Fitting a nanobody to the helices of a mitochondrial translocase subunit

How does a binder grip a helical surface where greasy side chains lie among polar ones? Burying phenylalanine, leucine and methionine pays, but stripping water from a neighbouring glutamine or serine has a cost. That was the problem posed by this site on a mitochondrial import inner membrane translocase subunit from Hypocreales.

Target sequence: MDMLTASEQRTLEQRMQKRQVKEFMGAFGGLVEHCFNSCVDDFTSKALSSRENGCINRCVLKWMATQQRVSERFQEHNAQITQQMQK

Starting nanobody: QVQLQESGGGLVQAGGSLRLSCAASGSSISNKFMGWYRQAPGKQRELVAHSLTESFLVYADSVKGRFTISRDNAKNTVYLQMNSLKPEDTAVYYCNAVEFPGGAIPIWYWGQGTQVTVSS

Here is the predicted structure of the unmutated complex.
Amino acid sequence: MDMLTASEQRTLEQRMQKRQVKEFMGAFGGLVEHCFNSCVDDFTSKALSSRENGCINRCVLKWMATQQRVSERFQEHNAQITQQMQK
Amino acid sequence: QVQLQESGGGLVQAGGSLRLSCAASGSSISNKFMGWYRQAPGKQRELVAHSLTESFLVYADSVKGRFTISRDNAKNTVYLQMNSLKPEDTAVYYCNAVEFPGGAIPIWYWGQGTQVTVSS
């Protein structure tokens, strides 16, 4: 089995980094779309009101709490599968 | 695959300030939601602040105006500047990172925590 050259390894790392950026931007973009649509009524102004900023802040915190519960449920499922396979 | 190590905690009098640092290793924080949580004895762990991007910052109402989250992606480090500290801020503070591999299931990473004690 031949090892990758330094150039080939850098190319692989760049492709992995590009994928990670895409995944991050997708998650961030989805969160922003959701919370801005829920909280902002006037898209003609660049400035957000104090009320709109408060709404967005609470929306993001709720979204993050939801994501934490999703991660916990997935970890519970994986633990059950792993335990069953080890019998 | 990121490891998080907090530092900067300690004992401080009410009204004082502390700056927490969270050094990340194993992968870059630039593609992760970074945050700070805290847990006081007998209470559930609660969110303090998140840095979704370097400039998109959110805070719990209880710390807004007193605490500032920031990050330095080049140093792979996240900070929490805590001003006007109150005894109610006494807790173990945890650094947190979240990533979304495959675009679906988030993975949450936690540091070991640093104790902050605010005396009256």
């Amino acid at each position: 089995m031949d090892m990758l050259t330094a150039s080939e390894q850098r190319t692989l790392e760049q492709r992995m980094q590009k994928r990670q950026v895409k995944e991050f931007m997708g998650a961030f973009g989805g969160l922003v779309e959701h919370c801005f649509n829920s909280c902002v009524d006037d898209f003609t102004s660049k400035a957000l009101s104090s009320r709109e900023n408060g709404c967005i802040n609470r929306c993001v915190l709720k979204w993050m709490a939801t994501q934490q519960r999703v991660s916990e449920r997935f970890q519970e499922h994986n633990a059950q599968i792993t335990q069953q396979m080890q019998k | 695959q990121v490891q998080l190590q907090e530092s900067g905690g300690g004992l401080v009098q009410a009204g004082g300030s502390l700056r927490l640092s969270c050094a990340a290793s194993g992968s870059s924080i630039s593609n992760k939601f970074m945050g700070w949580y805290r847990q006081a004895p007998g209470k559930q762990r609660e969110l303090v602040a998140h840095s979704l991007t370097e400039s998109f910052l959110v805070y719990a109402d209880s710390v807004k105006g007193r605490f500032t989250i920031s990050r330095d992606n080049a140093k792979n480090t996240v900070y929490l500047q805590m001003n006007s500290l109150k005894p109610e801020d006494t807790a173990v503070y945890y650094c947190n990172a979240v990533e979304f591999p495959g675009g679906a299931i988030p993975i949450w990473y936690w540091g070991q925590g640093t104790q902050v004690t605010v005396s009256s």

All structures and changes in binding described here were predicted by computation, and none was measured. Numbering runs sequentially along each chain, not by an antibody scheme. Each trial mutated the working design, meaning the best nanobody so far, and was compared with it.

Trial 1. N31E and F100M were made together. Asn31 in CDR1 had touched the target's Gln20, Val21 and Phe24, and Phe100 in CDR3 had rested on the target's Ala27, Trp63 and Gln67. Predicted affinity following the pair turned out lower. Glu31 kept only Phe24, and Met100 lost Gln67. A charge beside nonpolar residues or the loss of a flat ring could have been responsible, but the two were not separated.

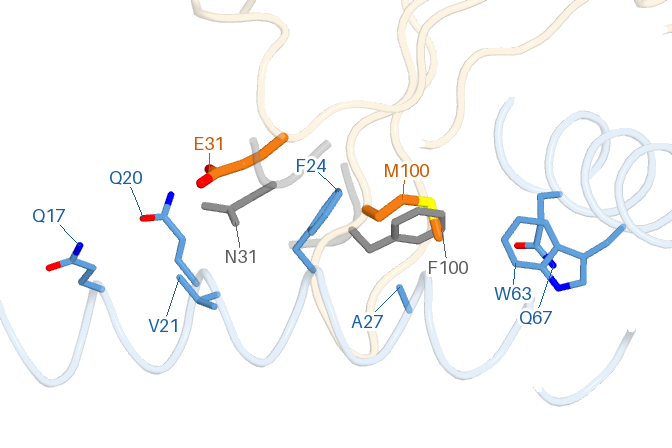
F100M and N31E near the target's Gln20, Val21, Phe24, Ala27, Trp63 and Gln67, with old side chains gray, new ones orange and target residues blue. Each close-up shows one of several predicted models, with close polar atoms joined by dashes; only those that persist from model to model count as bonds in the text.

Trial 2. F33Y and F100Y added a hydroxyl to each ring. Phe33 in CDR1 had sat among the target's Phe24, Ala27, Phe28, Trp63 and Met64, with Phe100 sharing Ala27 and Trp63. After these mutations, the binder was predicted to bind far more loosely. No reliable pose emerged. Burying a hydroxyl without a partner is costly, which may have mattered at either position.

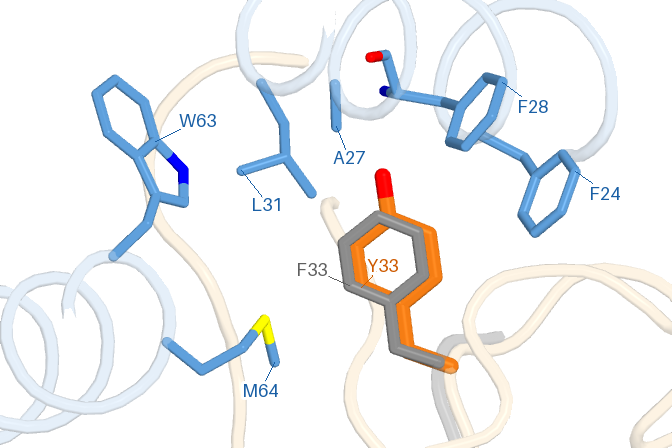
F33Y with the target's Phe24, Ala27, Phe28, Leu31, Trp63 and Met64.

Trial 3. L52F was paired with W108T. Leu52 in CDR2 had contacted the target's Phe28 and Val60, while Trp108 in CDR3 had covered the target's Met64, Gln67 and Gln68. The computed effect was that binding got neither stronger nor weaker, so the working design stayed. Phe52 additionally reached Leu31 and Met64 of the target, though the binder's Phe33 lost Met64. Thr108 traded the tryptophan's contacts for hydrogen bonds to the target's Ser71 and Gln75. Gains and losses may have cancelled.

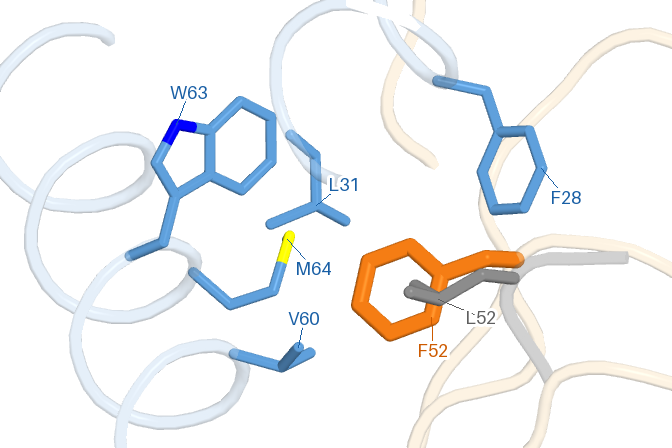
L52F with the target's Phe28, Leu31, Val60, Trp63 and Met64.

Trial 4. I105P and W108Y both altered CDR3, where Ile105 had touched the target's Phe74 and Trp108 had lain over Met64, Gln67 and Gln68. Predicted affinity turned out higher, and the pair was carried forward as the working design. Pro105 met the target's Val70 and Ser71 as well as Phe74. Tyr108 lay against Gln67, Gln68 and Ser71 and hydrogen-bonded to the backbone of Met64. Nearby, the binder's Phe100 gained the target's Glu23 and Phe24 but lost Gln67. A stiffer loop and a smaller ring may have seated CDR3 better, though neither mutation could be credited alone.

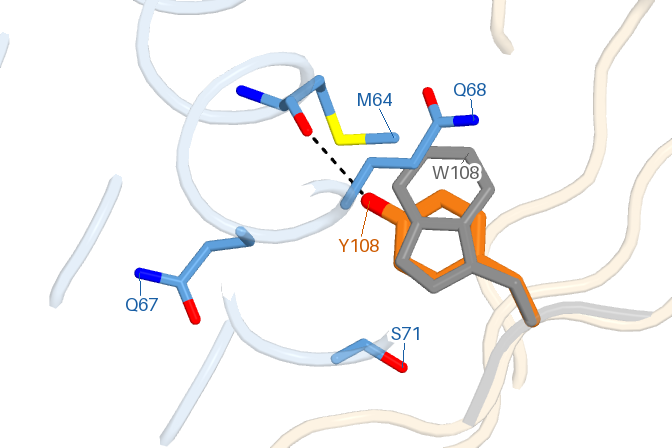
W108Y with the target's Met64, Gln67, Gln68 and Ser71.

Trial 5. F56P replaced a CDR2 ring that had packed against the target's Phe28, Val32 and Val60. After this mutation, the binder was expected to bind much more loosely, and the complex could not be modelled with confidence. Proline probably could not cover that nonpolar patch, and it may also have distorted the loop.

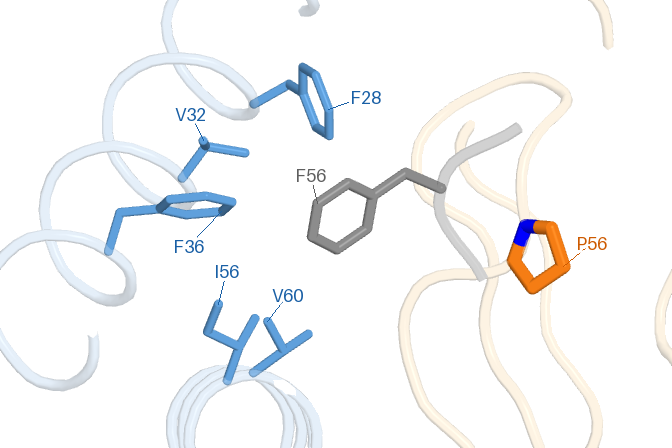
F56P, laid onto the working design's pose, with the target's Phe28, Val32, Phe36, Ile56 and Val60.

Trial 6. Y59E and G102A changed residues that had made backbone hydrogen bonds, Tyr59 in CDR2 to the target's Asn57 and Gly102 in CDR3 to the target's Arg19. The modelled effect was that binding got weaker. Glu59 kept its bond. Ala102 rested on the target's Glu23 instead, and both it and the binder's Pro101 let go of Arg19. The added methyl may have shifted the loop, although the glutamate could also have contributed.

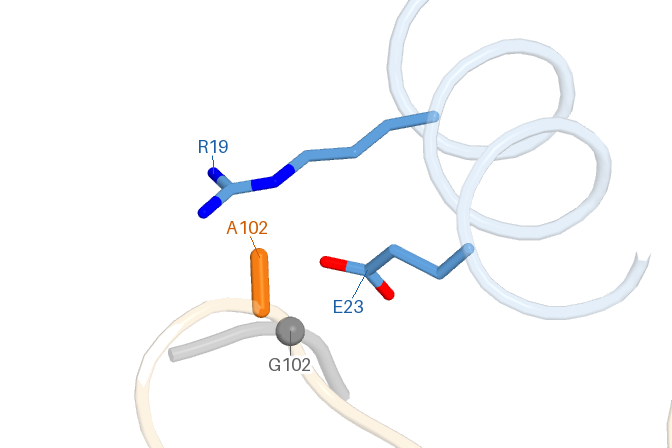
G102A with the target's Arg19 and Glu23.

Trial 7. F33V shrank a side chain that now touched the target's Phe24, Phe28, Leu31 and Met64. Predicted affinity turned out far lower, with no dependable binding pose. Valine is hydrophobic too, so the likely trouble was a short, branched side chain failing to fill the ring's space.

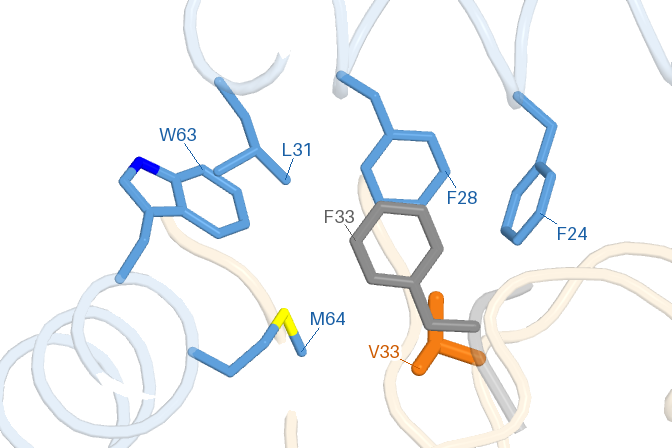
F33V with the target's Phe24, Phe28, Leu31, Trp63 and Met64.

Trial 8. F100P removed the ring lying against the target's Glu23, Phe24, Ala27 and Trp63. After this change, the binder was predicted to bind far more loosely. Its placement on the target became uncertain. Lost aromatic packing and a newly constrained CDR3 backbone were both plausible causes.

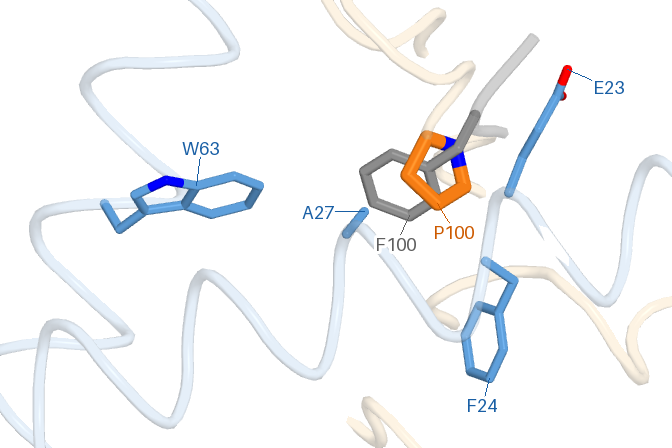
F100P with the target's Glu23, Phe24, Ala27 and Trp63.

Trial 9. P105L replaced the proline that had met the target's Val70, Ser71 and Phe74. The expected effect was that binding got weaker. Leu105 kept Val70 and Phe74 but lost Ser71, and the binder's Phe100 slipped off the target's Glu23 and Phe24. That more distant change suggested that proline helped shape the loop as well as supplying nonpolar surface.

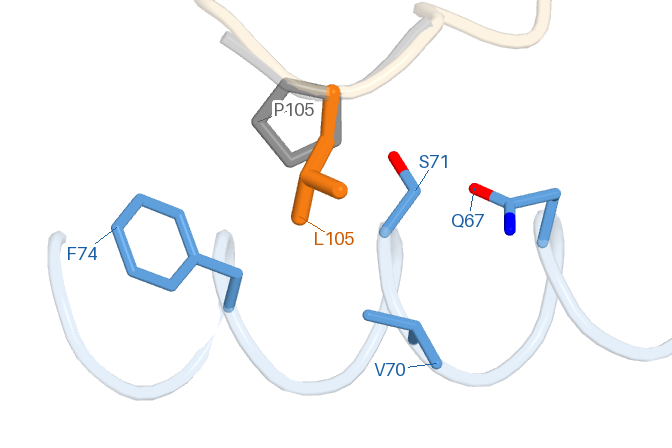
P105L with the target's Gln67, Val70, Ser71 and Phe74.

Trial 10. Y59D revisited the tyrosine whose backbone had bonded to the target's Asn57. Predicted affinity turned out essentially unchanged, and the mutation was not kept. Asp59 made the same bond, as a main-chain interaction would allow. This tolerance of an acid pointed toward G102A as the problem in trial 6, without proving it.

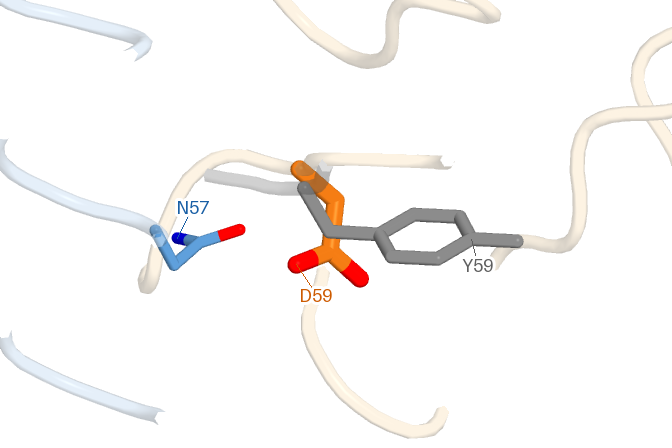
Y59D with the target's Asn57.

Trial 11. F56L and Y108I swapped two rings for aliphatic side chains. Phe56 had covered the target's Phe28, Val32 and Val60, and Tyr108 had lain along Gln67, Gln68 and Ser71 while bonding to the Met64 backbone. After the pair, the binder was expected to bind much more loosely. No trustworthy complex was obtained. Either replacement might have offered too little flat surface.

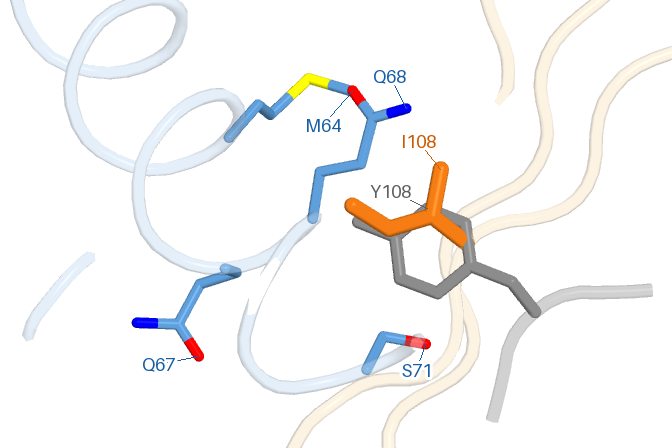
Y108I with the target's Met64, Gln67, Gln68 and Ser71.

Trial 12. Y108E put an acid in place of that same tyrosine on the target's Gln67, Gln68 and Ser71. The computed effect was that binding got far weaker, and the model settled on no convincing pose. These target residues are polar but uncharged, so glutamate probably gave up the ring's packing and found nothing to offset burying its charge.

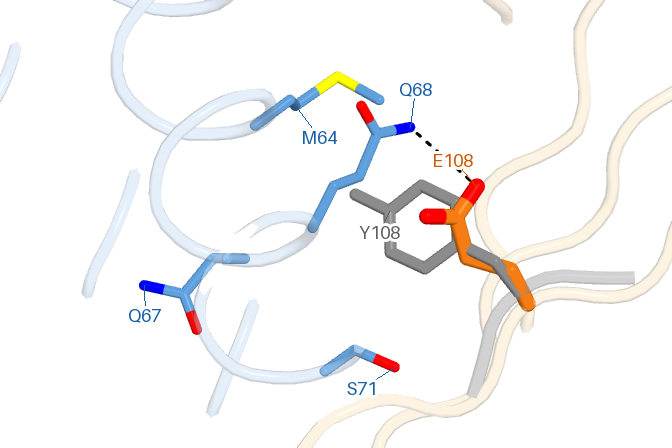
Y108E with the target's Met64, Gln67, Gln68 and Ser71.

Trial 13. F33G deleted the side chain nestled among the target's Phe24, Phe28, Leu31 and Met64. Predicted affinity turned out far lower, again without a reliable pose. As with valine, the simplest reading was an unfilled space in the middle of the hydrophobic patch.

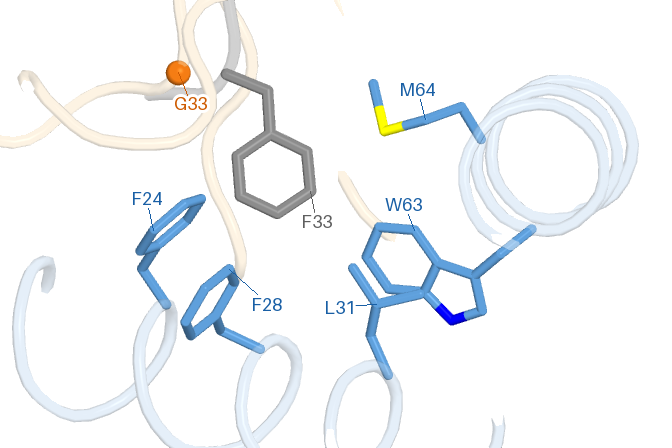
F33G with the target's Phe24, Phe28, Leu31, Trp63 and Met64.

Trial 14. Y108F removed only the hydroxyl from the tyrosine that had bonded to the target's Met64 backbone and lain against Gln67, Gln68 and Ser71. After this mutation, the binder was predicted to bind tighter, and it became the working design. Phe108 kept the packing without the hydrogen bond. That bond may not have repaid the cost of taking the hydroxyl out of water, since a carbonyl within a helix usually has a partner already.

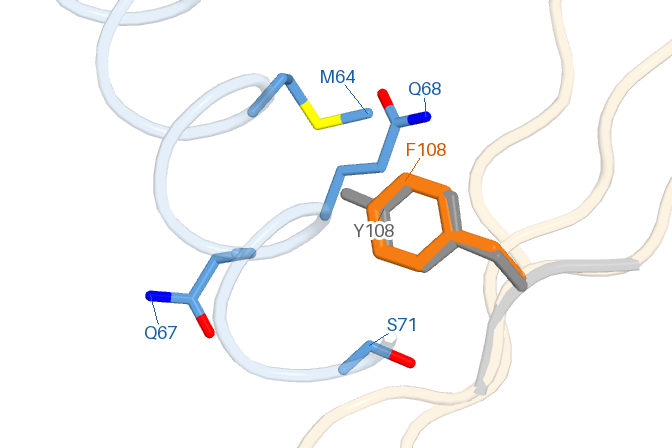
Y108F with the target's Met64, Gln67, Gln68 and Ser71.

Trial 15. V58I was combined with F108L. Val58 in CDR2 had touched the target's Asn57, Val60 and Leu61, and Phe108 had covered Gln67, Gln68 and Ser71. The modelled effect was that binding got much weaker. Ile58 lost Leu61, Leu108 lost Ser71, and the binder's Pro106 lost its backbone hydrogen bond to Ser71. These conservative-looking swaps seemed to loosen two separate parts of the interface, leaving the share of each unknown.

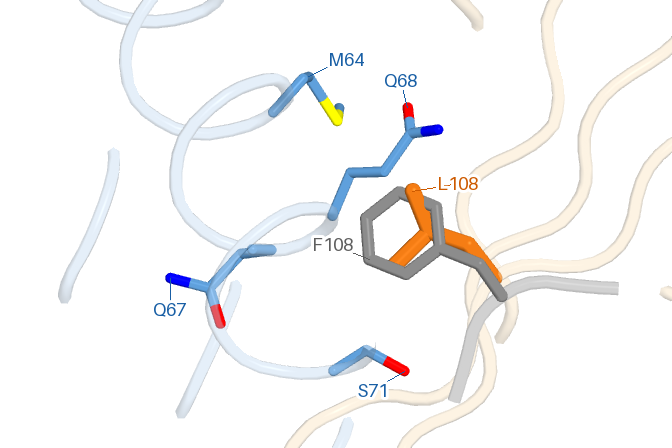
F108L with the target's Met64, Gln67, Gln68 and Ser71.

Trial 16. L52W enlarged the leucine that had rested on the target's Phe28 and Val60. Predicted affinity turned out far lower. Trp52 additionally reached the target's Leu31, Trp63 and Met64, exactly the residues that the binder's Phe33 lost. The indole apparently crowded out its neighbour, a more severe version of what Phe52 had done in trial 3.

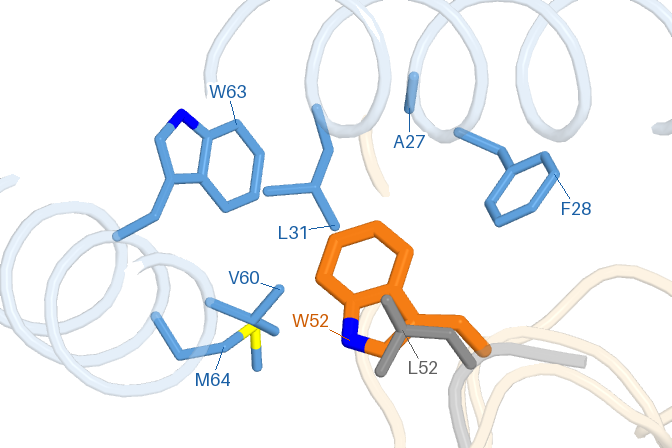
L52W with the target's Ala27, Phe28, Leu31, Val60, Trp63 and Met64.

Trial 17. P101L and P105Y replaced two CDR3 prolines. The backbone of Pro101 had bonded to the target's Arg19, and Pro105 had packed against Val70 and Phe74. After the pair, the binder was predicted to bind more loosely. Leu101 lost its bond and only grazed the target's Glu23, while Tyr105 kept Phe74 alone. The loop may have lost some of its shape through either mutation.

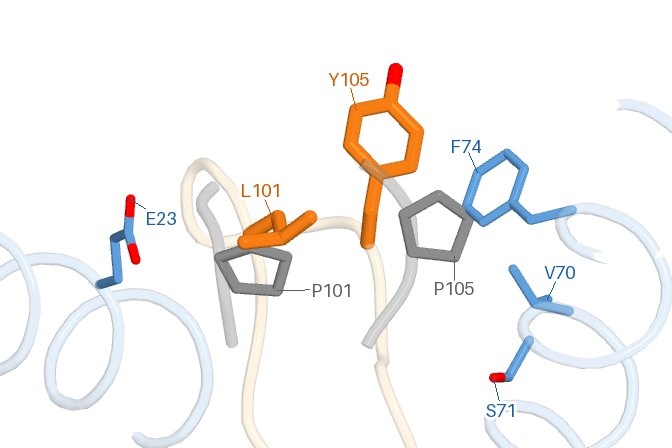
P105Y and P101L with the target's Glu23, Val70, Ser71 and Phe74.

Trial 18. P101A changed only the proline bonded to the target's Arg19. The expected effect was that binding stayed about the same, so the working design was retained. Ala101 also lost the bond and scarcely reached the target's Glu23. That bond therefore seemed dispensable, which cast more suspicion on P105Y in trial 17, although leucine at 101 was never tested alone.

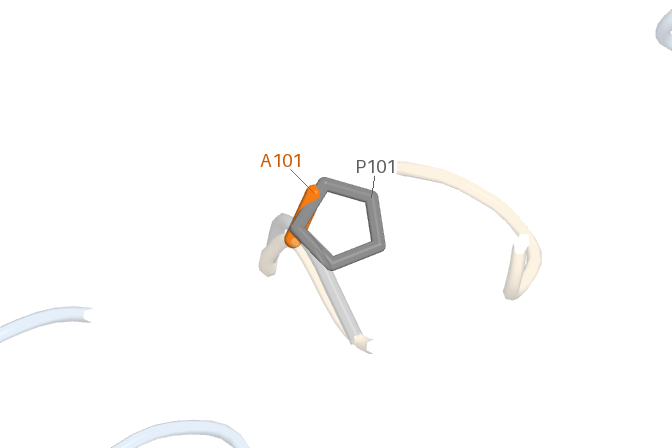
P101A, with no target residue near enough to be drawn.

Trial 19. A104N altered a CDR3 alanine that had touched the target's Phe74. Predicted affinity turned out about unchanged, and the mutation was not adopted. Asn104 kept the contact, perhaps because this edge position left its amide room to face water.

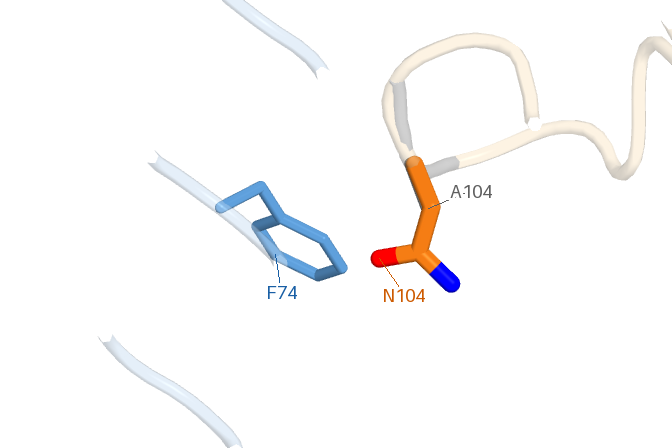
A104N with the target's Phe74.

The best design overall came from trial 14 and differed from the start by I105P and W108F. It had a confidently modelled interface and was predicted to bind far better than the starting nanobody.

Final sequence: QVQLQESGGGLVQAGGSLRLSCAASGSSISNKFMGWYRQAPGKQRELVAHSLTESFLVYADSVKGRFTISRDNAKNTVYLQMNSLKPEDTAVYYCNAVEFPGGAPPIFYWGQGTQVTVSS

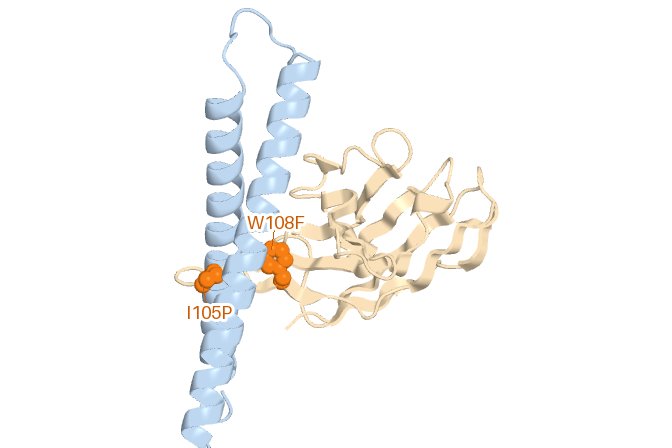
The final complex, with the target pale blue, the binder pale orange and the side chains that differ from the start shown as orange spheres.

Taken together, the predictions favored a binder that covered the target's Phe24, Phe28, Leu31, Val32, Val60, Trp63 and Met64 with phenylalanines at 33, 56 and 100. Leu52 and Val58 filled in alongside. Along the target's Gln67 to Phe74, they favored proline at 105 and phenylalanine at 108, an uncharged ring even against polar neighbours. Threonine at 108 was tolerated, but was seen only together with L52F. Binder positions 59, 101 and 104 each accepted a substitution with little predicted change.

The predictions argued against small residues at 33, proline at 56 or 100, tryptophan at 52, leucine at 105 and glutamate at 108. Adding hydroxyls at both 33 and 100 also fared badly, as did the pairs that put an aliphatic residue at 108. On this target, well-fitted nonpolar packing appeared to matter more than an extra hydrogen bond or extra bulk.